Client: The target is a DUF910 family protein from the Terrabacteria group, possibly a single domain of it. Its sequence is MKTLYDVQEMLKKYGYINLFPDRLDAIAFMQIELGKMLESGIFQKSDHDYLTARLILAREERIEKKKSTTNKK

The binder is a nanobody, and the starting design is EVQLVESGGGVVQPGGSLRLSCAASGFTIGSHTMFWYRQAAGIERELIASIGRDGSIDYVDSVKGRFTISRDNSENTMYLQMNSLRAEDTGLYYCASTGLPRGRGSSGFTIYWGQGTLVTVSS

Co-folded model of the target and the binder:
Amino acid sequence: MKTLYDVQEMLKKYGYINLFPDRLDAIAFMQIELGKMLESGIFQKSDHDYLTARLILAREERIEKKKSTTNKK
Amino acid sequence: EVQLVESGGGVVQPGGSLRLSCAASGFTIGSHTMFWYRQAAGIERELIASIGRDGSIDYVDSVKGRFTISRDNSENTMYLQMNSLRAEDTGLYYCASTGLPRGRGSSGFTIYWGQGTLVTVSS
Repeated sequence: MKTLYDVQEMLKKYGYINLFPDRLDAIAFMQIELGKMLESGIFQKSDHDYLTARLILAREERIEKKKSTTNKK
Repeated sequence: EVQLVESGGGVVQPGGSLRLSCAASGFTIGSHTMFWYRQAAGIERELIASIGRDGSIDYVDSVKGRFTISRDNSENTMYLQMNSLRAEDTGLYYCASTGLPRGRGSSGFTIYWGQGTLVTVSS
């Protein structure tokens, strides 16, 4: 699992549906949905898929935020 | 300190209306994607509505046409107008946000939840 698409495909196994054309909004939604899966016990904090997805979401968020701030008015 | 506080829940008859508020402090809501979730008994919290940083709005199918999300940046508050309420809308309603850095223990994001406001739809 290496990309935002891979994270989305993993989350779909647990009922995730992408609602957002905007990438930063979609990342925010995935972050919350992943957090819910940890809270509900679908994942444990030590699960490789959870840890990897969390890192990918944080990386992609930072990348998308840089694009937004470079296009400021 | 980041804080989200929901209000406006209550008891209402089927077909009734309620307006929920989510007051934010410690950040500017207009800079972040904001979400409404609800939790009915025996069910996980589920997304019902969201408003993006650019004002893009999404609803899950079960509330489309009945619920309206909005925000007032001058009041730093998000709203959920709930019309044509049904018994299955009963639950605890939460607002949430993410994307605010937290300086410890996270892989670069923290999820913030409010305490929830209870909506009961019963005759």

Where does it sit?

Consultant: On a mostly helical surface. The target offers hydrophobic Phe20, Ala28, Phe29 and Ile32, polar neighbours such as Asp25 and Gln31, and another helical stretch around Arg54 and Ala58. Numbering runs sequentially along each chain, without an antibody scheme. All structures and outcomes here are computed predictions, untested by experiment.

Client: The first candidate changes binder phenylalanine 35 to asparagine. This CDR1 ring rests against target Phe20, Ala28, Phe29 and Ile32. Does that improve predicted binding?

Consultant: No, it's a large step backward, and no reliable binding arrangement emerges. A small polar amide probably cannot cover that hydrophobic patch.

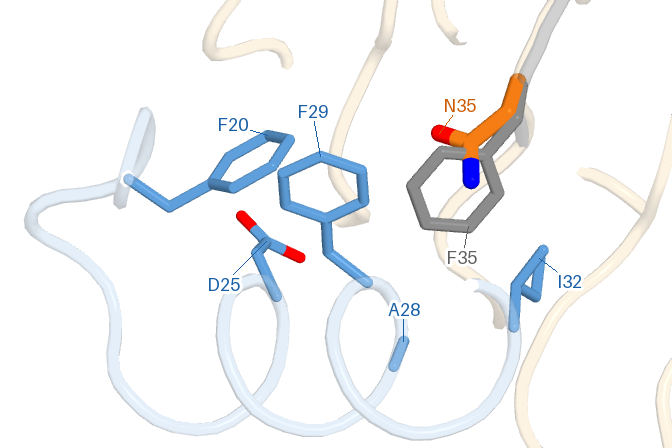
Phenylalanine 35 to asparagine, overlaid on the earlier pose, with the old side chain gray, the new one orange, and target Phe20, Ala28, Phe29 and Ile32 blue. Only one of the repeated predictions is pictured each time, with dashes for its possible hydrogen bonds; some don't hold up in repeat predictions, and the text doesn't count them.

Client: Is glycine 108 to methionine, in CDR3, worse in the predictions? The glycine only grazes target Ala58.

Consultant: Yes, far worse, and the binder's placement becomes uncertain. The loop may need glycine's flexibility, or lack room for a long side chain.

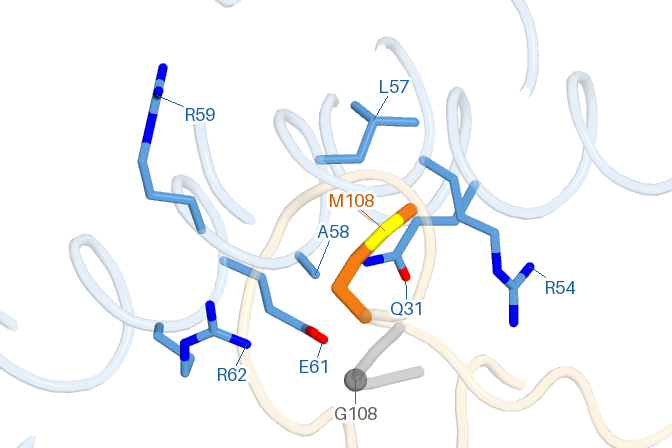
Glycine 108 to methionine, overlaid near target Arg54, Leu57 and Ala58.

Client: Binder Ser106 brushes target Arg54. Is serine 106 to glutamine better, worse or the same?

Consultant: Worse, as modelled, with no dependable pose. So faint an original contact doesn't explain the loss.

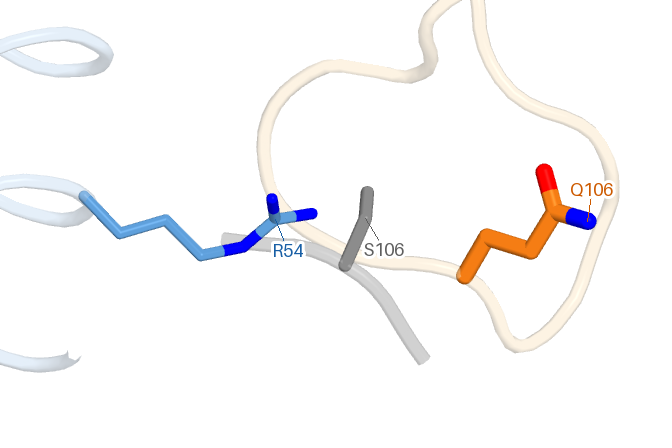
Serine 106 to glutamine, overlaid near target Arg54.

Client: What is your verdict on phenylalanine 35 to tyrosine, at the ring covering the target's hydrophobic patch: help, hindrance or neither?

Consultant: A major hindrance to predicted binding, leaving no convincing complex. The added hydroxyl may crowd the patch or be buried without a partner.

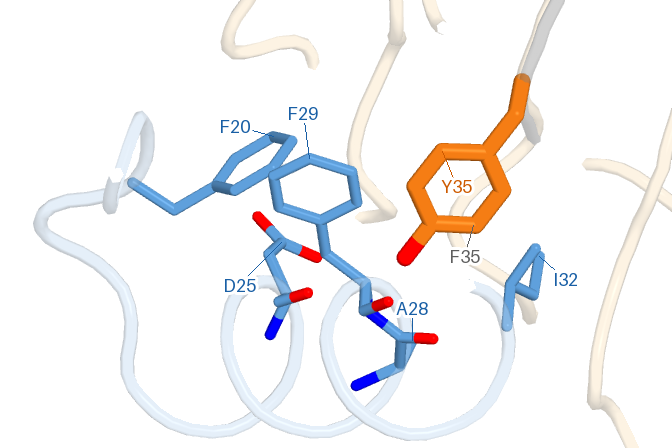
Phenylalanine 35 to tyrosine, overlaid near target Phe20, Ala28, Phe29 and Ile32.

Client: In CDR3, Phe109 lies against target Gln31, Arg54 and Ala58, with a backbone hydrogen bond to Arg54. Is phenylalanine 109 to threonine an improvement?

Consultant: No, the prediction is much poorer, and the docking is uncertain. Threonine is probably too short to span those helical stretches.

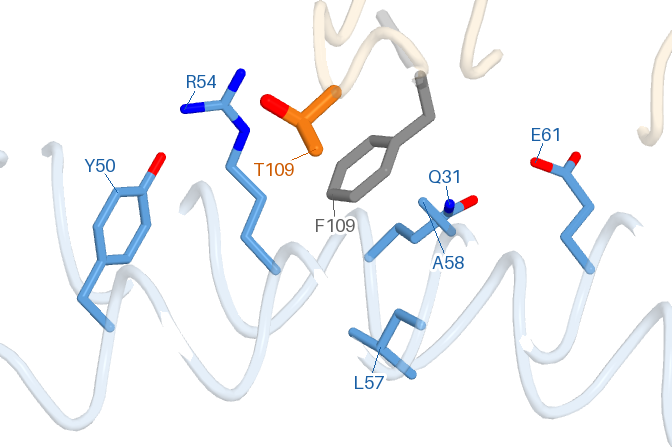
Phenylalanine 109 to threonine, with target Gln31, Arg54, Leu57 and Ala58.

Client: In CDR2, Asp58 leans on target Phe20. Is aspartate 58 to tyrosine worse?

Consultant: No, it is predicted to be far better, and becomes the best design so far. Tyr58 contacts both Leu19 and Phe20 in a target loop, where an aromatic ring likely suits the hydrophobic surface better than a charge. Elsewhere, binder Leu100 gains contact with target Ala58 and Arg62, while binder Gly99 loses its backbone hydrogen bond to target Lys65.

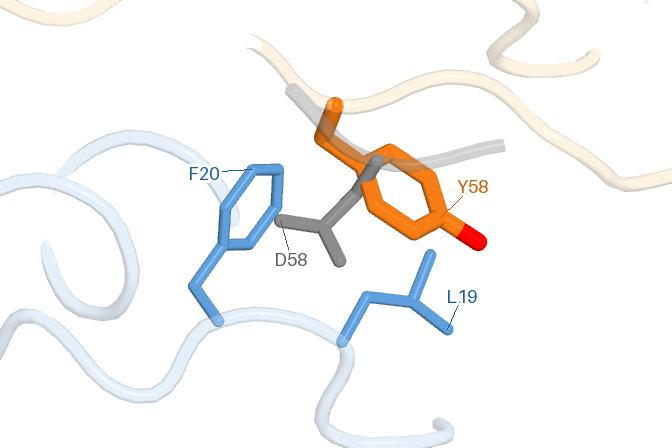
Aspartate 58 to tyrosine, with target Leu19 and Phe20.

Client: With Tyr58 carried forward, binder Phe109 touches target Leu57 as well as Gln31, Arg54 and Ala58. Is phenylalanine 109 to proline better, worse or the same?

Consultant: Much worse, by prediction. Proline reaches only target Gln31 and Arg54, and the backbone hydrogen bond is gone. Binder Leu100 also leaves target Ala58 and Arg62, and binder Ser106 loses a backbone hydrogen bond to that arginine, suggesting that the loop shifts.

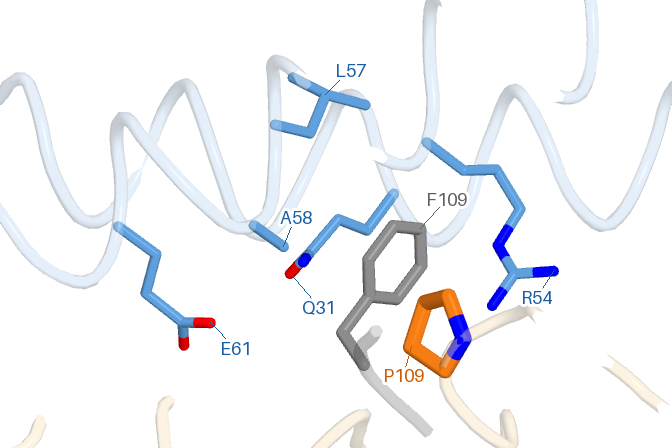
Phenylalanine 109 to proline, with target Gln31, Arg54, Leu57 and Ala58.

Client: Ser50 in CDR2 sits against target Phe20. Does serine 50 to leucine help, hinder or neither?

Consultant: It hinders predicted binding. Leucine still meets target Phe20, but binder Phe35, Thr98 and Phe109 lose touch with target Phe20, Ala28 and Ala58, respectively. Like charges also approach: binder Arg53 nears target Lys65, and binder Asp54 nears target Asp25. The extra bulk may nudge the binder out of position.

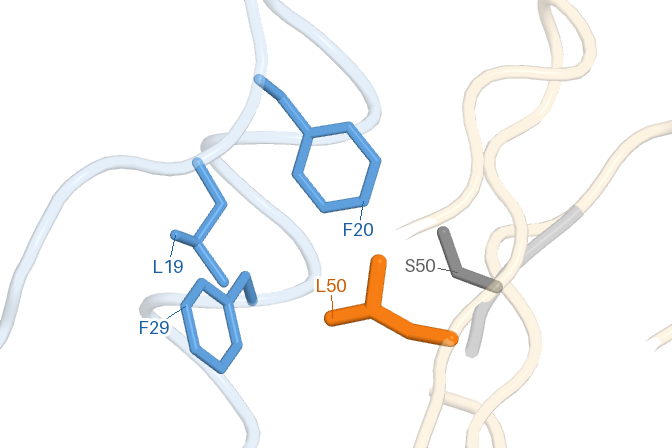
Serine 50 to leucine, with target Leu19, Phe20 and Phe29.

Client: Gly52, also in CDR2, hardly reaches target Asp25. Does glycine 52 to asparagine improve on the best design so far?

Consultant: No, it's a big predicted setback, without a trustworthy pose. Asparagine may be too large for the space beside that aspartate.

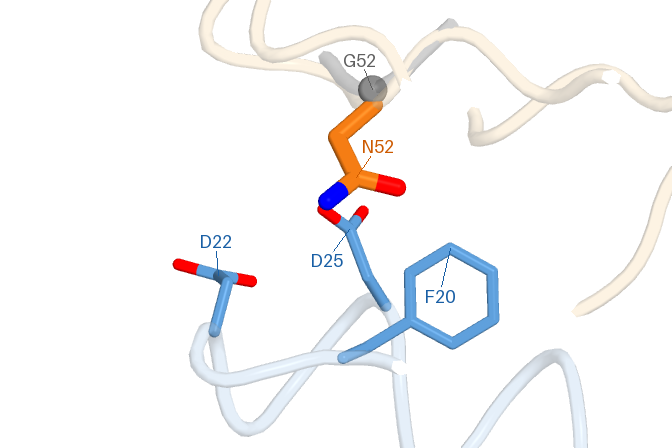
Glycine 52 to asparagine, overlaid near target Phe20, Asp22 and Asp25.

Client: At that same glancing contact with target Asp25, is glycine 52 to tyrosine worse?

Consultant: Yes, it is computed to be far worse. The binder finds no clear seat, plausibly because the ring cannot fit.

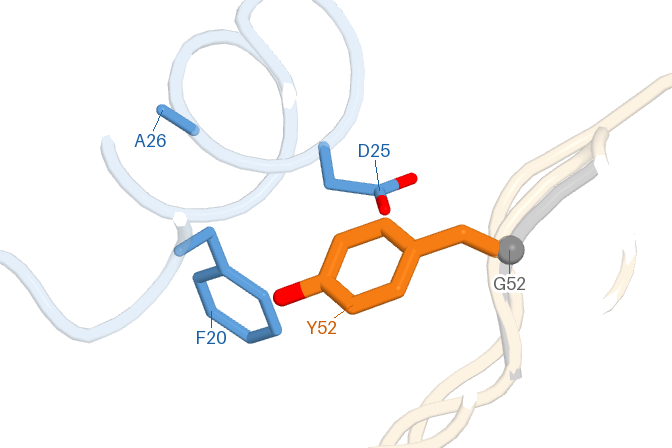
Glycine 52 to tyrosine, overlaid near target Phe20, Asp25 and Ala26.

Client: Binder Phe35 still covers target Phe20, Ala28, Phe29 and Ile32. Is phenylalanine 35 to tyrosine better, worse or the same now that the binder has Tyr58?

Consultant: Far worse again in the prediction, with no reliable arrangement. The hydroxyl seems unwelcome in either background.

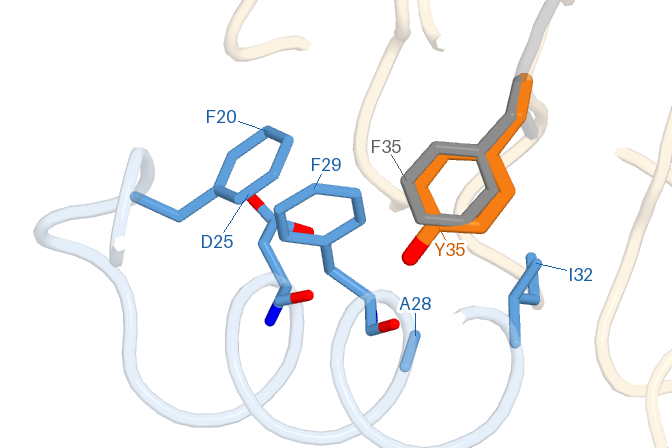
Phenylalanine 35 to tyrosine, overlaid near target Phe20, Asp25, Phe29 and Ile32.

Client: And phenylalanine 109 to glutamine, replacing the ring against target Gln31, Arg54, Leu57 and Ala58: help, hindrance or neither?

Consultant: A severe hindrance, as modelled. Glutamine merely skims target Arg54, and binder Leu100 and Ser106 lose the same contacts as with proline. Taken with threonine and proline, this suggests that a large hydrophobic ring anchors CDR3.

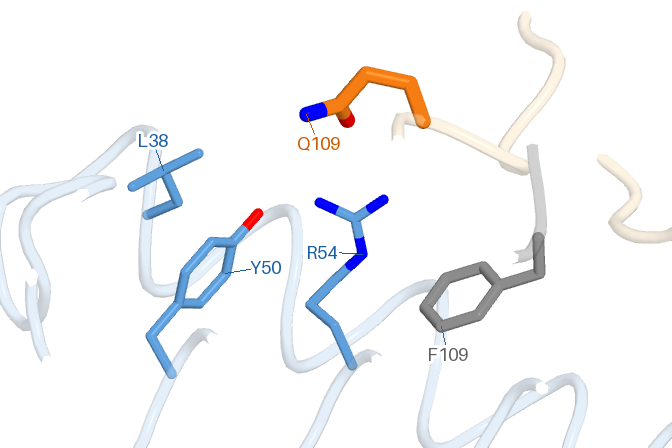
Phenylalanine 109 to glutamine, with the old binder overlaid on the new pose near target Leu38, Tyr50 and Arg54.

Client: Is glycine 52 to serine an improvement, where the glycine just grazes target Asp25?

Consultant: Yes, a predicted improvement, and it joins Tyr58 in the best design so far. Ser52 hydrogen-bonds to target Asp25, although binder Thr98 loses contact with target Ala28. Serine is probably small enough to offer a donor where asparagine and tyrosine cannot fit.

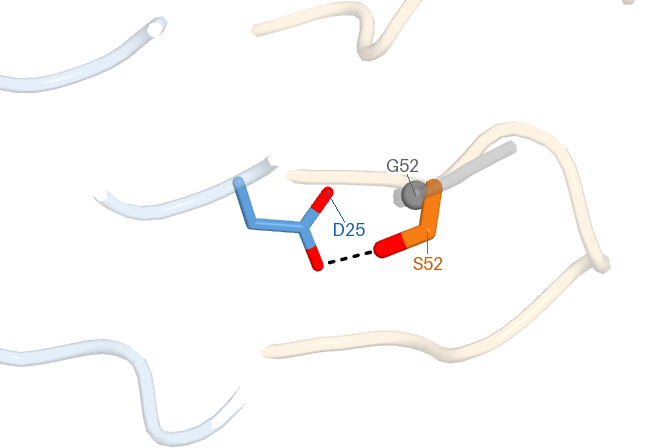
Glycine 52 to serine, with target Asp25.

Client: Ile57 in CDR2 has no lasting contact with the target. Is isoleucine 57 to leucine worse?

Consultant: No, it is predicted to be about equivalent, so Ile57 stays. Leucine doesn't engage the target either, which likely explains the indifference.

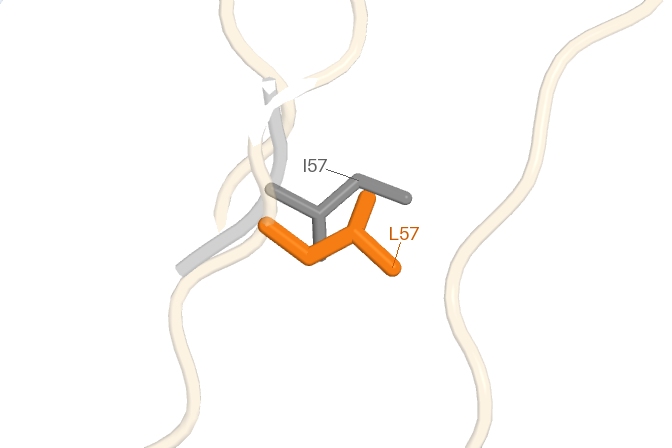
Isoleucine 57 to leucine, with no target residue close enough to draw.

Client: Ala96, at the base of CDR3, lightly touches target Ile32. Is alanine 96 to serine better, worse or the same?

Consultant: Much worse by computation, and the pose is unresolved. That slight contact doesn't account for it, though burying a hydroxyl could be costly.

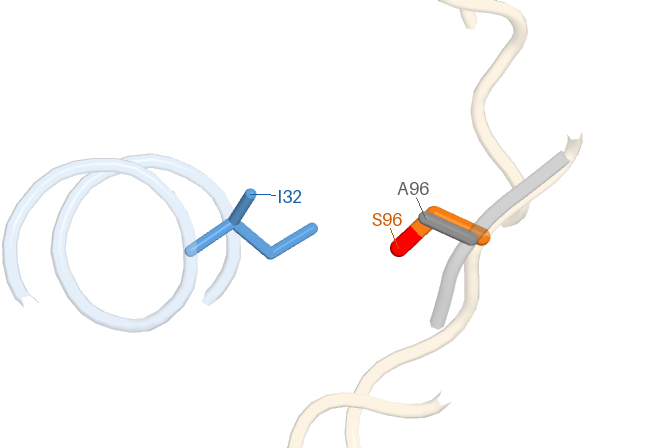
Alanine 96 to serine, overlaid near target Ile32.

Client: Arg53 in CDR2 lies along target Leu24 and hydrogen-bonds to target Ser68. Is arginine 53 to valine a help, a hindrance or neither?

Consultant: A large predicted hindrance, with no credible docking. Valine lacks arginine's reach and its side-chain donors, which probably matter here.

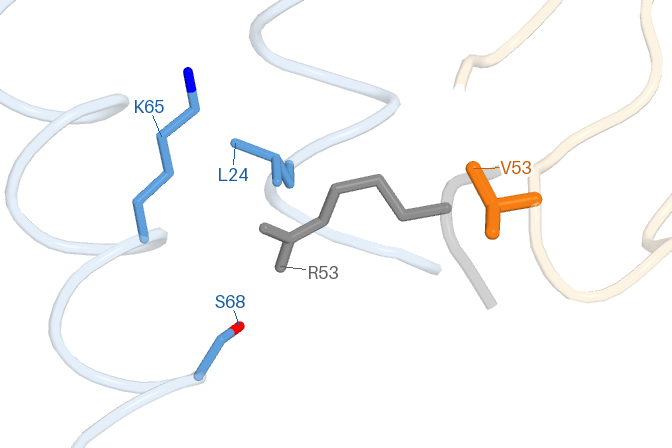
Arginine 53 to valine, with target Leu24, Lys65 and Ser68.

Client: Thr33 in CDR1 hydrogen-bonds to target Asp25. Is threonine 33 to serine an improvement?

Consultant: No, predicted binding falls sharply, and the placement is unsure. Serine keeps a hydroxyl, so the hydrogen bond alone doesn't explain this. Threonine's methyl may hold that hydroxyl in position.

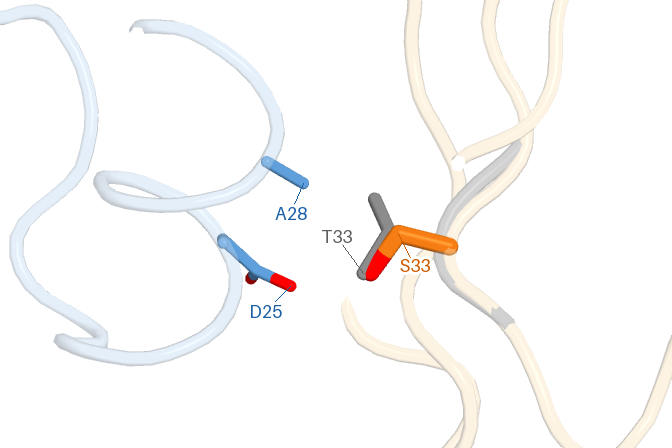
Threonine 33 to serine, overlaid near target Asp25 and Ala28.

Client: Thr98 in CDR3 nestles against target Gln31 and Ile32 and hydrogen-bonds to the glutamine. Is threonine 98 to isoleucine worse?

Consultant: Yes, far worse as predicted, with no well-defined complex. Isoleucine removes the hydroxyl and adds bulk, and either could be responsible.

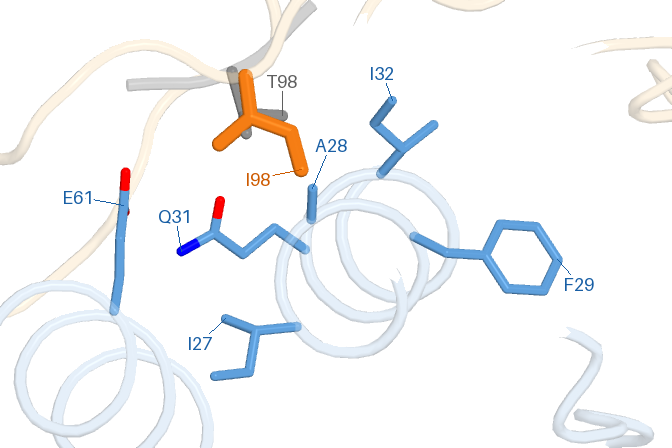
Threonine 98 to isoleucine, overlaid near target Ala28, Gln31 and Ile32.

Client: Which design comes out best overall?

Consultant: The one combining aspartate 58 to tyrosine with glycine 52 to serine. It is predicted to bind far better than the start, with a confidently modelled interface. Its sequence is EVQLVESGGGVVQPGGSLRLSCAASGFTIGSHTMFWYRQAAGIERELIASISRDGSIYYVDSVKGRFTISRDNSENTMYLQMNSLRAEDTGLYYCASTGLPRGRGSSGFTIYWGQGTLVTVSS

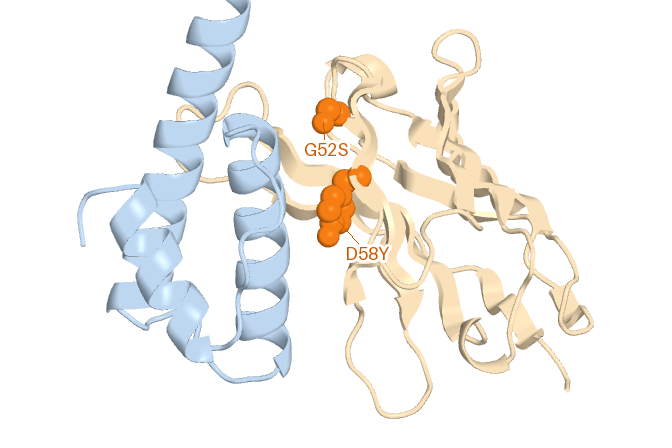
The whole final complex, with the target pale blue, the binder pale orange, and binder Ser52 and Tyr58 as orange spheres.

Client: So what does this target want from a binder?

Consultant: The predictions favor aromatic rings on its hydrophobic surfaces: binder Phe35 on target Phe20, Ala28, Phe29 and Ile32, binder Tyr58 on target Leu19 and Phe20, and binder Phe109 between target Gln31 and the Arg54 helix. Binder Tyr37, Arg45, Leu47, Leu100, Ile111 and Trp113 add surrounding contacts, though no candidate tests them.

They also favor small, well-placed hydroxyls, with binder Thr33 and Ser52 meeting target Asp25 and binder Thr98 meeting target Gln31, plus the long binder Arg53 reaching target Leu24 and Ser68.

On the binder, they argue against bulky replacements at 50, 52, 106 and 108, added polarity at 35 and 96, and giving up the ring at 109, the arginine at 53 or the threonines at 33 and 98. At this interface, even one added hydroxyl or one missing methyl can carry a large predicted cost.